# A minibinder at the surface of glutamyl-tRNA reductase

The target was a bacterial glutamyl-tRNA reductase.

Target sequence: MVRYGFKVPQSSSARNHQTLRSARANPTRRSSQKVPNSSAKRMSMVDGIFCVGVDHHATPLNVRELLASSAGERWIPHLIEHEGAAEVVFLSTCNRVEIYGRSEKRGPSIIADLAKSMPEELGRAWQEARGVYLHEGISCWRHLAEVATGLRSMVVGENEILGQVRQAYASSREAGGTGKAMHALFQSGLRAARAARAEAGFGKGDASVGKLAAEAMHEILSEKERGPLLLLGSGLTARSFGFAVKSLSNHPIRISSRSTERAMSLATDLGTQVVPWAEWEKAVKLSSVVVSALAGGELLWEGHSGKGPDLLLDLGVPRTLTALQRVFPDSMWVDLEGLARRSEIQPESLLAIHRAEEILRKHEASFALGRISGVEGFQVTGG

Starting binder sequence: MSDKEILRKYFRKFVENGGYLTDEELEEFFREFEGDESFFAAIIALFIAMIAYAIAEYERKKR

Backbone model:
């Protein structure tokens, strides 16, 4: 083991993505032993940070599913083993799969290095991998802040994304995958996002994947269908969905989750009942609607075939109900791609987006100046 | 073994495994990829390779 290193102006529009960067300024200059100039600390934080990923605009759900299961936090221990100073955060949500990191190399762009190193057969596959984005430096910060604000989500301003970014950061930190660069990036990004969301009024309404799902379900089920609904999961999405359904319809709800404690807490808040996890398959057979807001991938079906639910609604990334879809082919099927097609942006949402962007620009300037590295960013209490 | 050869080797393993590398294979990858190139370039290359595979599999299943 030798080492590891342990790395424009741009529109902030969500529609802008590219798979290849066109220009590079100069070879990377590296500080070797001491503070090289008056802004070495700020340069160090901005230099070498990157984000690479794919999102729901450009890639199918099954692509994101594969990535979520193949690349993720399980890489972190291996990275650290090779380079104790390695910094990396993996973000996987229903909207995107991304790697944030720090690279020691500042010469030709990471893209140029990759082009030189990529085998020919993978080069072709890369050209076909439309929608892969790479953000470096301040663009990486901007991207993260926009993501965390909800500006790049399927449901703009959705309630869950801030928490998900926070959790991704925390998970890496717990695994030893974060250092000075990732701390600066994520702490300033998250602070910016929180301020932007507050200015925009995000988080005051019911915008969430769970609410969107409940509305879609209400629309799909042609009238006041009264059949039993089984909610698999007890996280934020499940909670949002459960409250939305109660406001929209009269479904008898039951909750099942691998965490009995969390399921019971949610059931109490909703005024509903828990089904023991061991009995989930039996509960499916008794339900008109099955909704999964589970993490952790596909559920295996070992129960009986025959008549299934009227609707299977899969909110998982990776999807969790695909085995049930195969067993119950007559059931209506909606997944996150189906939900994305139902979403629209309202005029008042555009104003909110503008306000959020203004706040983010201010914080971006502060980050570019290095304020968060020792003067302002790290002196802010809370989190 | 060159960076290209290492990437080819582990991409092949990834494909053979149906879209996955085991913990042991990850350890080997990171260990072998200790040449004169950026360590993060290798990580990004592998990630992009995984994206390419996922798209190819999606297209194959659509047929």
């Amino acid at each position: 083991m030798v080492r590891y290193g342990f790395k424009v102006p741009q529109s902030s529009s969500a529609r802008n993505h590219q798979t290849l960067r066109s220009a590079r300024a100069n070879p990377t200059r590296r500080s070797s032993q001491k503070v090289p100039n008056s802004s070495a600390k700020r340069m160090s934080m901005v230099d070498g940070i990157f984000c690479v990923g794919v999102d729901h605009h450009a890639t199918p759900l099954n692509v994101r599913e594969l990535l979520a299961s193949s690349a993720g936090e399980r890489w972190i221990p291996h990275l650290i083993e090779h380079e104790g100073a390695a910094e990396v955060v993996f973000l996987s949500t229903c909207n995107r799969v991304e790697i944030y990191g720090r690279s020691e190399k500042r010469g030709p762009s990471i893209i140029a290095d990759l082009a030189k190193s990529m085998p020919e057969e993978l080069g072709r596959a890369w050209q076909e991998a439309r929608g892969v984005y790479l953000h470096e430096g301040i663009s990486c910060w901007r991207h993260l802040a926009e993501v965390a604000t909800g500006l790049r989500s399927m449901v703009v301003g959705e309630n869950e994304i801030l928490g998900q970014v926070r959790q991704a950061y925390a998970s890496s930190r717990e695994a030893g995958g974060t250092g000075k660069a990732m701390h600066a990036l994520f702490q300033s990004g998250l602070r910016a996002a929180r301020a932007a969301r507050a200015e925009a009024g995000f988080g005051k309404g019911d915008a969430s994947v769970g609410k969107l799902a409940a509305e879609a379900m209400h629309e799909i089920l042609s009238e006041k269908e009264r059949g039993p609904l089984l909610l698999l999961g007890s996280g934020l999405t499940a909670r949002s969905f459960g409250f939305a359904v109660k406001s929209l319809s009269n479904h008898p709800i039951r909750i099942s989750s691998r965490s009995t404690e969390r399921a019971m807490s949610l059931a109490t808040d909703l005024g509903t009942q828990v089904v023991p996890w061991a009995e989930w398959e039996k509960a499916v057979k008794l339900s008109s609607v099955v909704v999964s807001a589970l993490a952790g991938g596909e559920l295996l079906w070992e129960g009986h075939s025959g008549k299934g639910p009227d609707l299977l609604l899969d909110l998982g990334v990776p999807r969790t109900l695909t085995a049930l879809q195969r067993v119950f082919p007559d059931s209506m099927w909606v997944d996150l791609e189906g939900l994305a097609r139902r979403s629209e942006i309202q005029p008042e949402s555009l104003l909110a987006i503008h306000r959020a962007e203004e706040i983010l620009r201010k914080h971006e300037a502060s980050f570019a100046l290095g304020r968060i590295s020792g003067v302002e960013g790290f002196q802010v209490t809370g989190g | 073994m060159s960076d290209k050869e290492i990437l080819r080797k582990y991409f092949r393993k990834f494909v053979e495994n149906g879209g996955y590398l085991t913990d042991e294979e990850l350890e080997e990858f990171f260990r072998e990829f200790e040449g004169d190139e950026s360590f993060f370039a290798a990580i990004i290359a592998l990630f992009i390779a995984m994206i390419a595979y996922a798209i190819a599999e999606y297209e194959r299943k659509k047929r």

All structures and binding effects described here were inferred by computation, not observed in experiments.

## The binder's third helix

Changing binder leucine 46 to alanine was a predicted setback against the starting design, the first parent. Leu46, in the third helix, had rested against target Trp75, and the variant could not be placed reliably on the target. Alanine probably offered too little nonpolar surface to cover the indole ring.

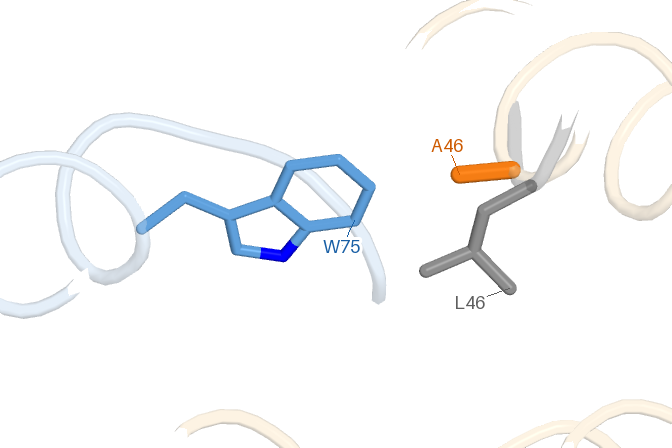
Leucine 46 to alanine beside target Trp75, overlaid on the parent's pose, with the old side chain gray, the new one orange and the target's residues blue. Here and below, any dashes link polar atoms that lie close in one sampled model; a bond that most other predictions lack is treated as absent in the text.

The pair isoleucine 48 to aspartate and methionine 50 to tyrosine fell far short of the parent in predicted binding. Binder Ile48 had touched target Trp126, while Met50 had met target Ser70 and Trp75. No dependable binding mode emerged. Burying a carboxylate or crowding in a rigid ring could each have been costly, but their effects were not separated.

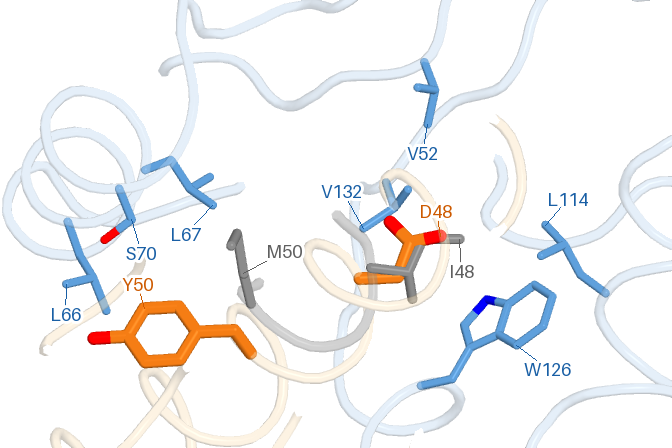
Isoleucine 48 to aspartate and methionine 50 to tyrosine, overlaid on the parent's pose near target Leu67, Ser70 and Trp126.

With leucine 46 to aspartate, the design was predicted to be a much weaker binder, and its position on the target was uncertain. The penalty exceeded that of alanine, suggesting that a charge beside target Trp75 added to the cost of losing leucine's bulk.

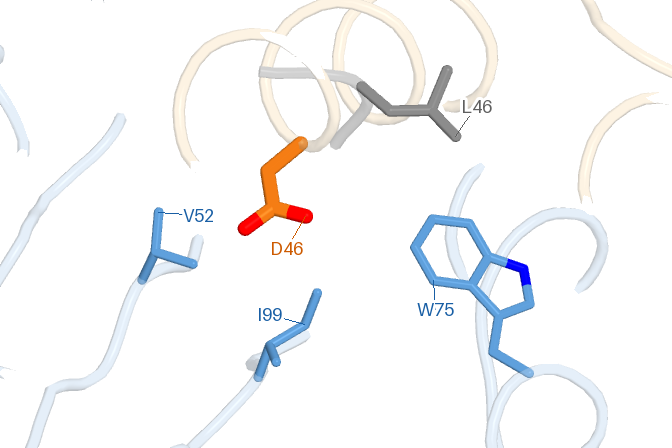
Leucine 46 to aspartate, overlaid on the parent's pose near target Val52, Trp75 and Ile99.

Alanine 54 to leucine shifted computed binding favorably. Binder Ala54 had touched target Val63 and Leu66; leucine kept these neighbors and also reached Leu67, apparently filling spare room on an aliphatic surface. Elsewhere, binder Ile44 gained contact with target Ile99, and Ile55 with Thr59, while binder Leu26, Arg31 and Tyr53 parted from target His78, His82 and Leu66, respectively. This variant became the parent.

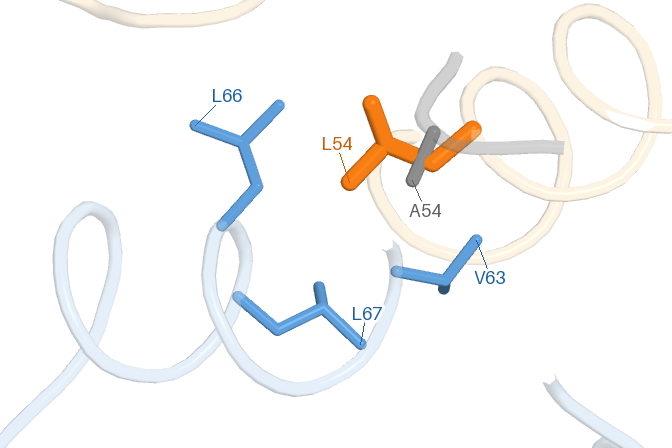
Alanine 54 to leucine, with target Val63, Leu66 and Leu67.

With phenylalanine 39 to tryptophan and isoleucine 44 to proline, the binder's hold was expected to loosen greatly. Binder Phe39 had lain against target Leu79 and His82, and Ile44 among target Phe50, Val52, Ile99 and Leu114. The variant gave no trustworthy complex. Proline lacks the amide hydrogen that a helix uses and may have distorted this one, although the larger tryptophan could also have contributed.

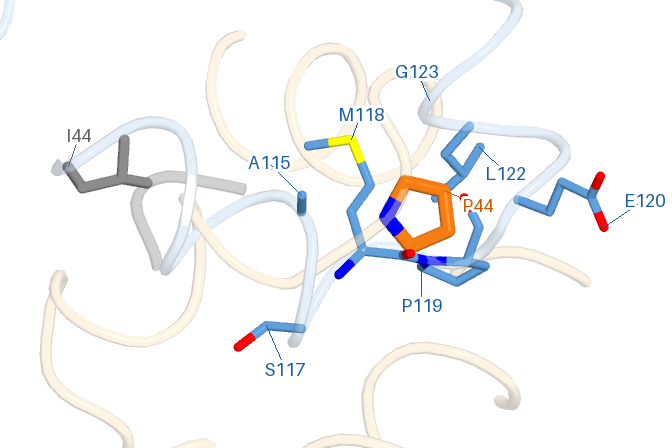
Isoleucine 44 to proline, overlaid on the parent's pose, with target Ser117, Met118, Pro119 and Leu122.

## The first two helices and the far end of the third

Lysine 4 to arginine together with glutamate 59 to phenylalanine amounted to a large predicted setback. Binder Lys4, in the first helix, had leaned on target Met118 and Pro119, whereas Glu59, late in the third, had no consistent target partner. The variant's placement was unresolved, and the old contacts did not explain so great a loss.

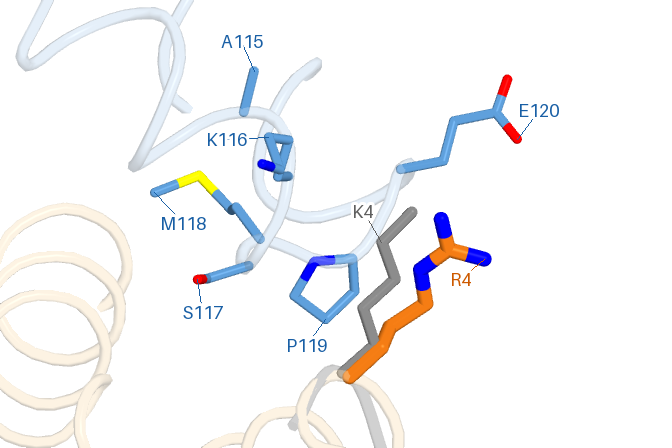
Lysine 4 to arginine, overlaid on the parent's pose near target Ser117, Met118 and Pro119.

The variant carrying phenylalanine 30 to glutamine underperformed the parent in the predictions. From the second helix, binder Phe30 had contacted target Trp75, His78 and His82. Glutamine stayed against the histidines and formed a hydrogen bond to His78, but lost Trp75. Binder Tyr20 gained contact with target Arg74, and Leu26 and Phe39 with target His78, while Leu7 left target Ser117. The additions apparently could not replace aromatic packing against the tryptophan.

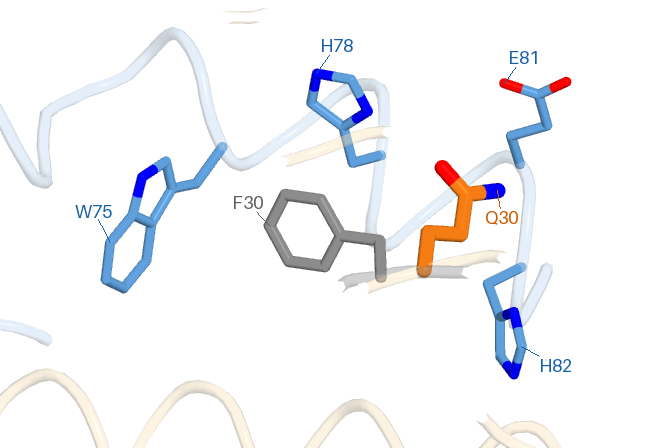
Phenylalanine 30 to glutamine, with target Trp75, His78, Glu81 and His82.

Combining phenylalanine 30 to asparagine with isoleucine 55 to glutamate made a far weaker predicted binder, without a reliable docked structure. Binder Ile55, in the third helix, had touched target Thr59 and Ala129. Asparagine probably sacrificed the aromatic packing, as glutamine had, and glutamate put a charge in place of a hydrocarbon contact. Neither could be blamed alone.

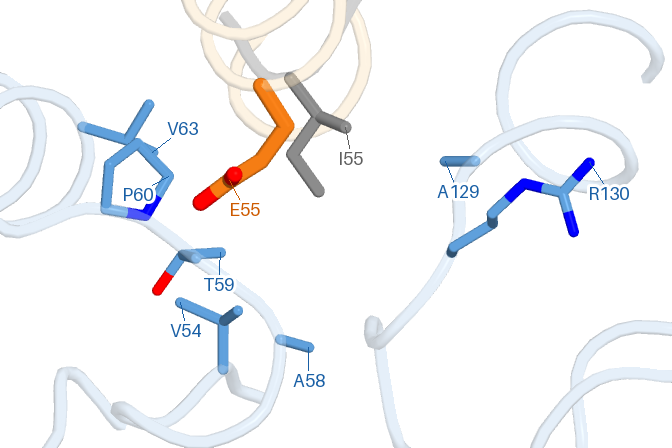
Isoleucine 55 to glutamate, overlaid on the parent's pose near target Thr59, Val63 and Ala129.

## The loop leading into the third helix

Glutamate 34 to aspartate, paired with glutamate 59 to arginine, shifted modelled binding sharply for the worse and left the complex poorly defined. Binder Glu34 had only grazed target His82, and Glu59 had no lasting target contact, so the interface offered little explanation. Both variants that replaced Glu59 fared badly, which might reflect a role within the binder, but each carried another substitution.

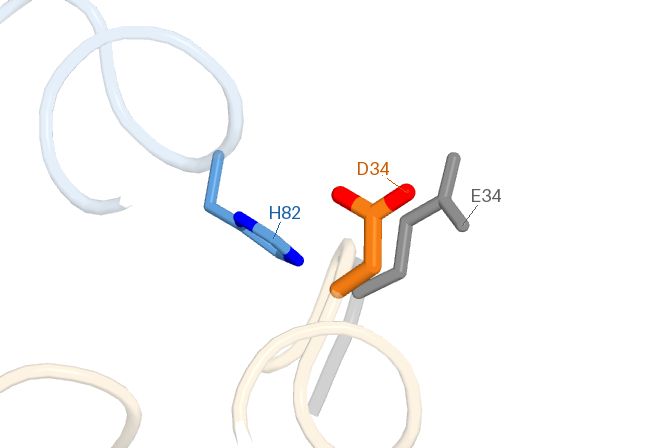
Glutamate 34 to aspartate, overlaid on the parent's pose beside target His82.

With serine 38 to asparagine, the binder's hold was predicted to tighten. Binder Ser38 had brushed target Ser117, and asparagine extended this faint contact to Asp113 and Lys116. Meanwhile, target His82 gained a hydrogen bond from binder Glu27 and packing from Glu27 and Arg31. The benefit may therefore have been indirect, with the loop adjusting how the second helix sat. This variant became the parent, retaining Leu54.

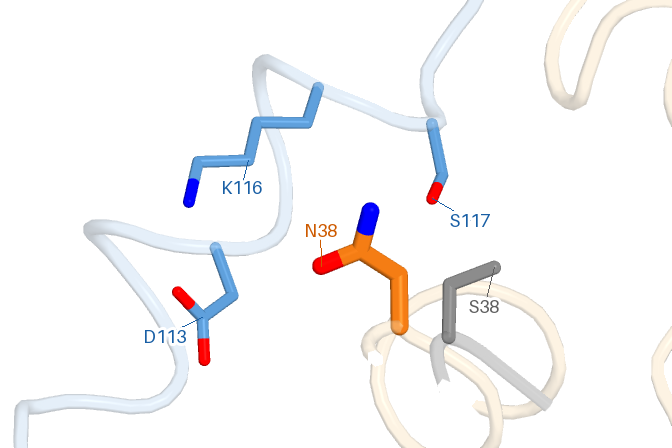
Serine 38 to asparagine, with target Asp113, Lys116 and Ser117.

## The nonpolar center and its polar margins

Alanine 41 to methionine with isoleucine 51 to methionine was a roughly neutral change in predicted binding. In the third helix, binder Met41 kept alanine's contact with target Asp113 and added Arg106 and Ile110. Binder Met51 met the same target residues as isoleucine: Gly53, Val54, Leu67 and Val132. However, backbone hydrogen bonds from binder Gly19 to target Ser70 and from Leu21 to target Arg74 disappeared, as did the contact of Leu7 with target Ser117. Gains and losses may have canceled, and the parent was kept.

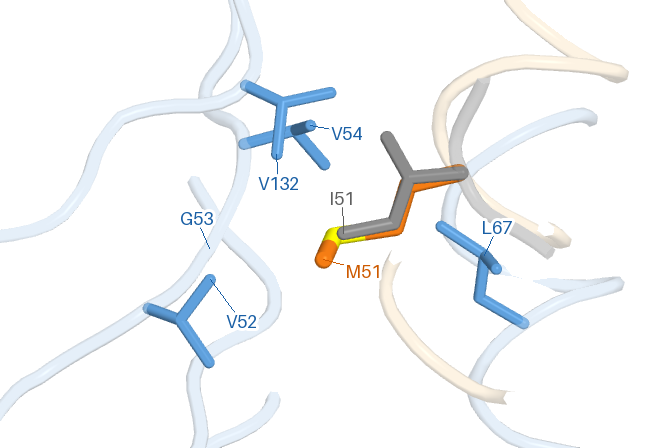
Isoleucine 51 to methionine, with target Gly53, Val54, Leu67 and Val132.

Isoleucine 55 to lysine placed the design far behind the parent in computed binding, with no credible arrangement on the target. Binder Ile55 had now been exchanged for either charge with a similar result, this time alone. The site by target Thr59 and Ala129 therefore seemed to favor a nonpolar side chain.

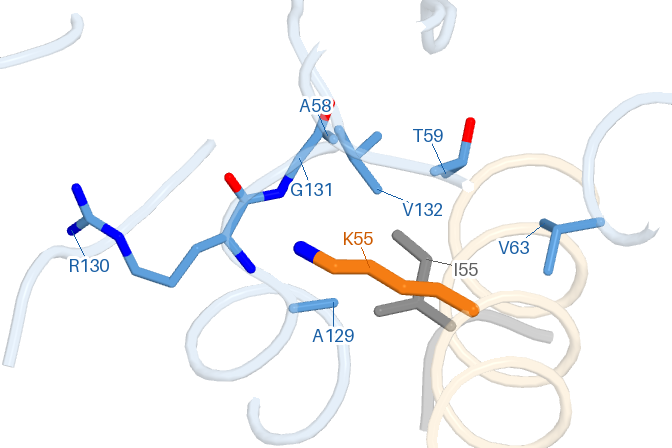
Isoleucine 55 to lysine, overlaid on the parent's pose near target Thr59, Ala129 and Arg130.

Glutamate 27 to aspartate and tyrosine 58 to histidine together gave a stronger predicted binder. In the second helix, binder Glu27 had hydrogen-bonded to target His78 and His82, but lay near the similarly charged Glu81. The shorter Asp27 kept its bond and packing with His82, gave up His78 and was no longer close to Glu81. In the third helix, binder His58 preserved tyrosine's contacts with target Pro60 and Val63 and added a hydrogen bond to Asn62.

Reduced repulsion, the new bond or both may have helped, even though binder Leu7 lost target Ser117 and Ile55 lost target Ala129. Both substitutions passed into the new parent.

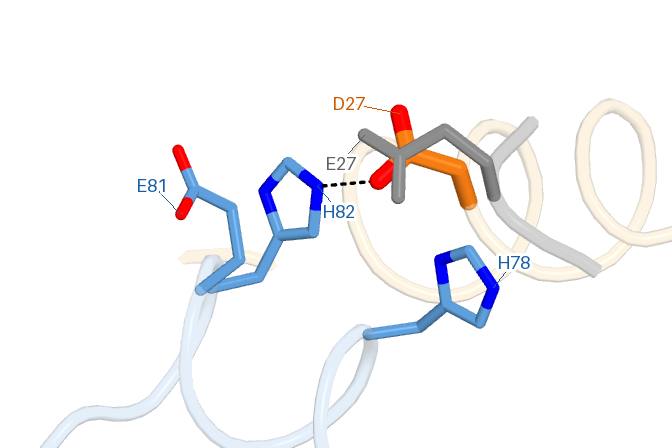
Glutamate 27 to aspartate, with target His78, Glu81 and His82.

Isoleucine 44 to leucine and leucine 54 to valine, placed in that parent, caused a large unfavorable shift in predicted binding. Binder Ile44 had contacted target Phe50, Val52, Ile110 and Leu114, of which leucine retained only Phe50. Binder Val54 touched target Val63 and Leu66 but missed Leu67, which Leu54 had reached. Binder Phe47 also lost Leu67, and Ile48 lost target Val132, although Leu46 regained target Trp75. Both substitutions preserved nonpolar character, so side-chain shape probably mattered at one or both sites.

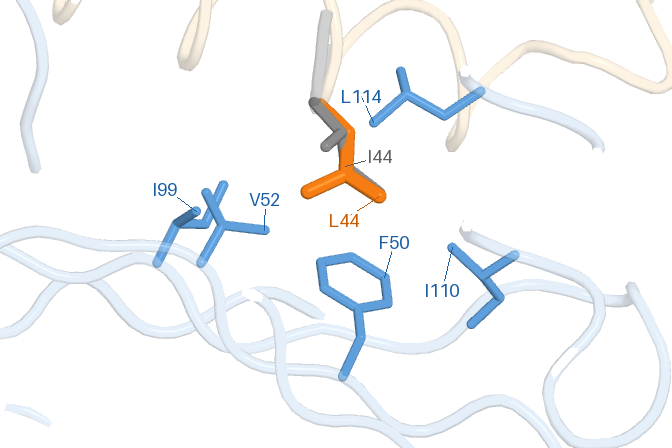
Isoleucine 44 to leucine, with target Phe50, Val52, Ile99, Ile110 and Leu114.

## The loop between the first and second helices

With leucine 21 to glutamine, the binder's grip was expected to slacken greatly. The backbone of binder Leu21 had hydrogen-bonded to target Arg74, whereas Gln21 merely skimmed target Ser70 and Trp75. The binder also moved, rearranging its first helix's contacts: Lys4 left target Met118 and Pro119, Leu7 traded target Pro119 for Leu114 and Met118, and Arg8 bonded to the backbone of target Ser117. Since glutamine has the same backbone groups, leucine's side chain presumably helped position the loop.

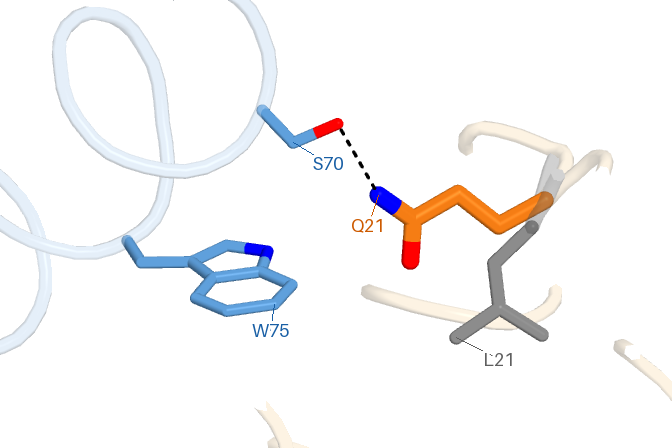
Leucine 21 to glutamine near target Ser70 and Trp75, with the parent overlaid on the variant's pose.

## The interface as a whole

The best design carried alanine 54 to leucine, serine 38 to asparagine, glutamate 27 to aspartate and tyrosine 58 to histidine. Its predicted binding was far better than that of the starting design, and its interface was modelled with confidence.

Final binder sequence: MSDKEILRKYFRKFVENGGYLTDEELDEFFREFEGDENFFAAIIALFIAMIAYLIAEHERKKR

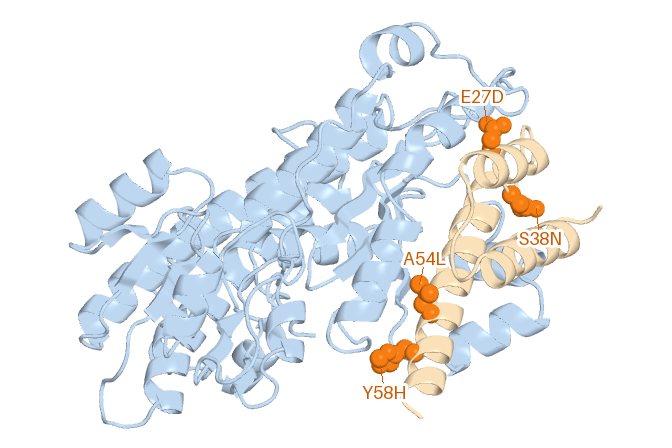
The final complex, with the target pale blue, the binder pale orange and the side chains that differ from the start as orange spheres.

The predictions favored a closely fitted nonpolar face on the binder's third helix. Ile44 sat against target Phe50, Val52, Ile110 and Leu114; binder Phe47, Ile51 and Leu54 gathered around target Leu67; and Ile48 met target Trp126. Leucine suited position 54 better than alanine. Leu46 and Ile55 were also worth keeping, although Leu46 showed no steady target contact in the final complex. Outside this helix, the preference was for aromatic Phe30 against target Trp75 and for Leu21 in the loop that bonded to target Arg74.

At the margins, the predictions favored compact polar residues on the binder: Asn38 in the loop and, tested only together, Asp27 and His58, which hydrogen-bonded to target His82 and Asn62. They argued against charge at positions 46 and 55, alanine at 46, and glutamine at 21 or 30. Paired substitutions also cast doubt on proline within the third helix, a charge at position 48, replacement of Glu59, and even conservative exchanges that reshaped Ile44 and Leu54.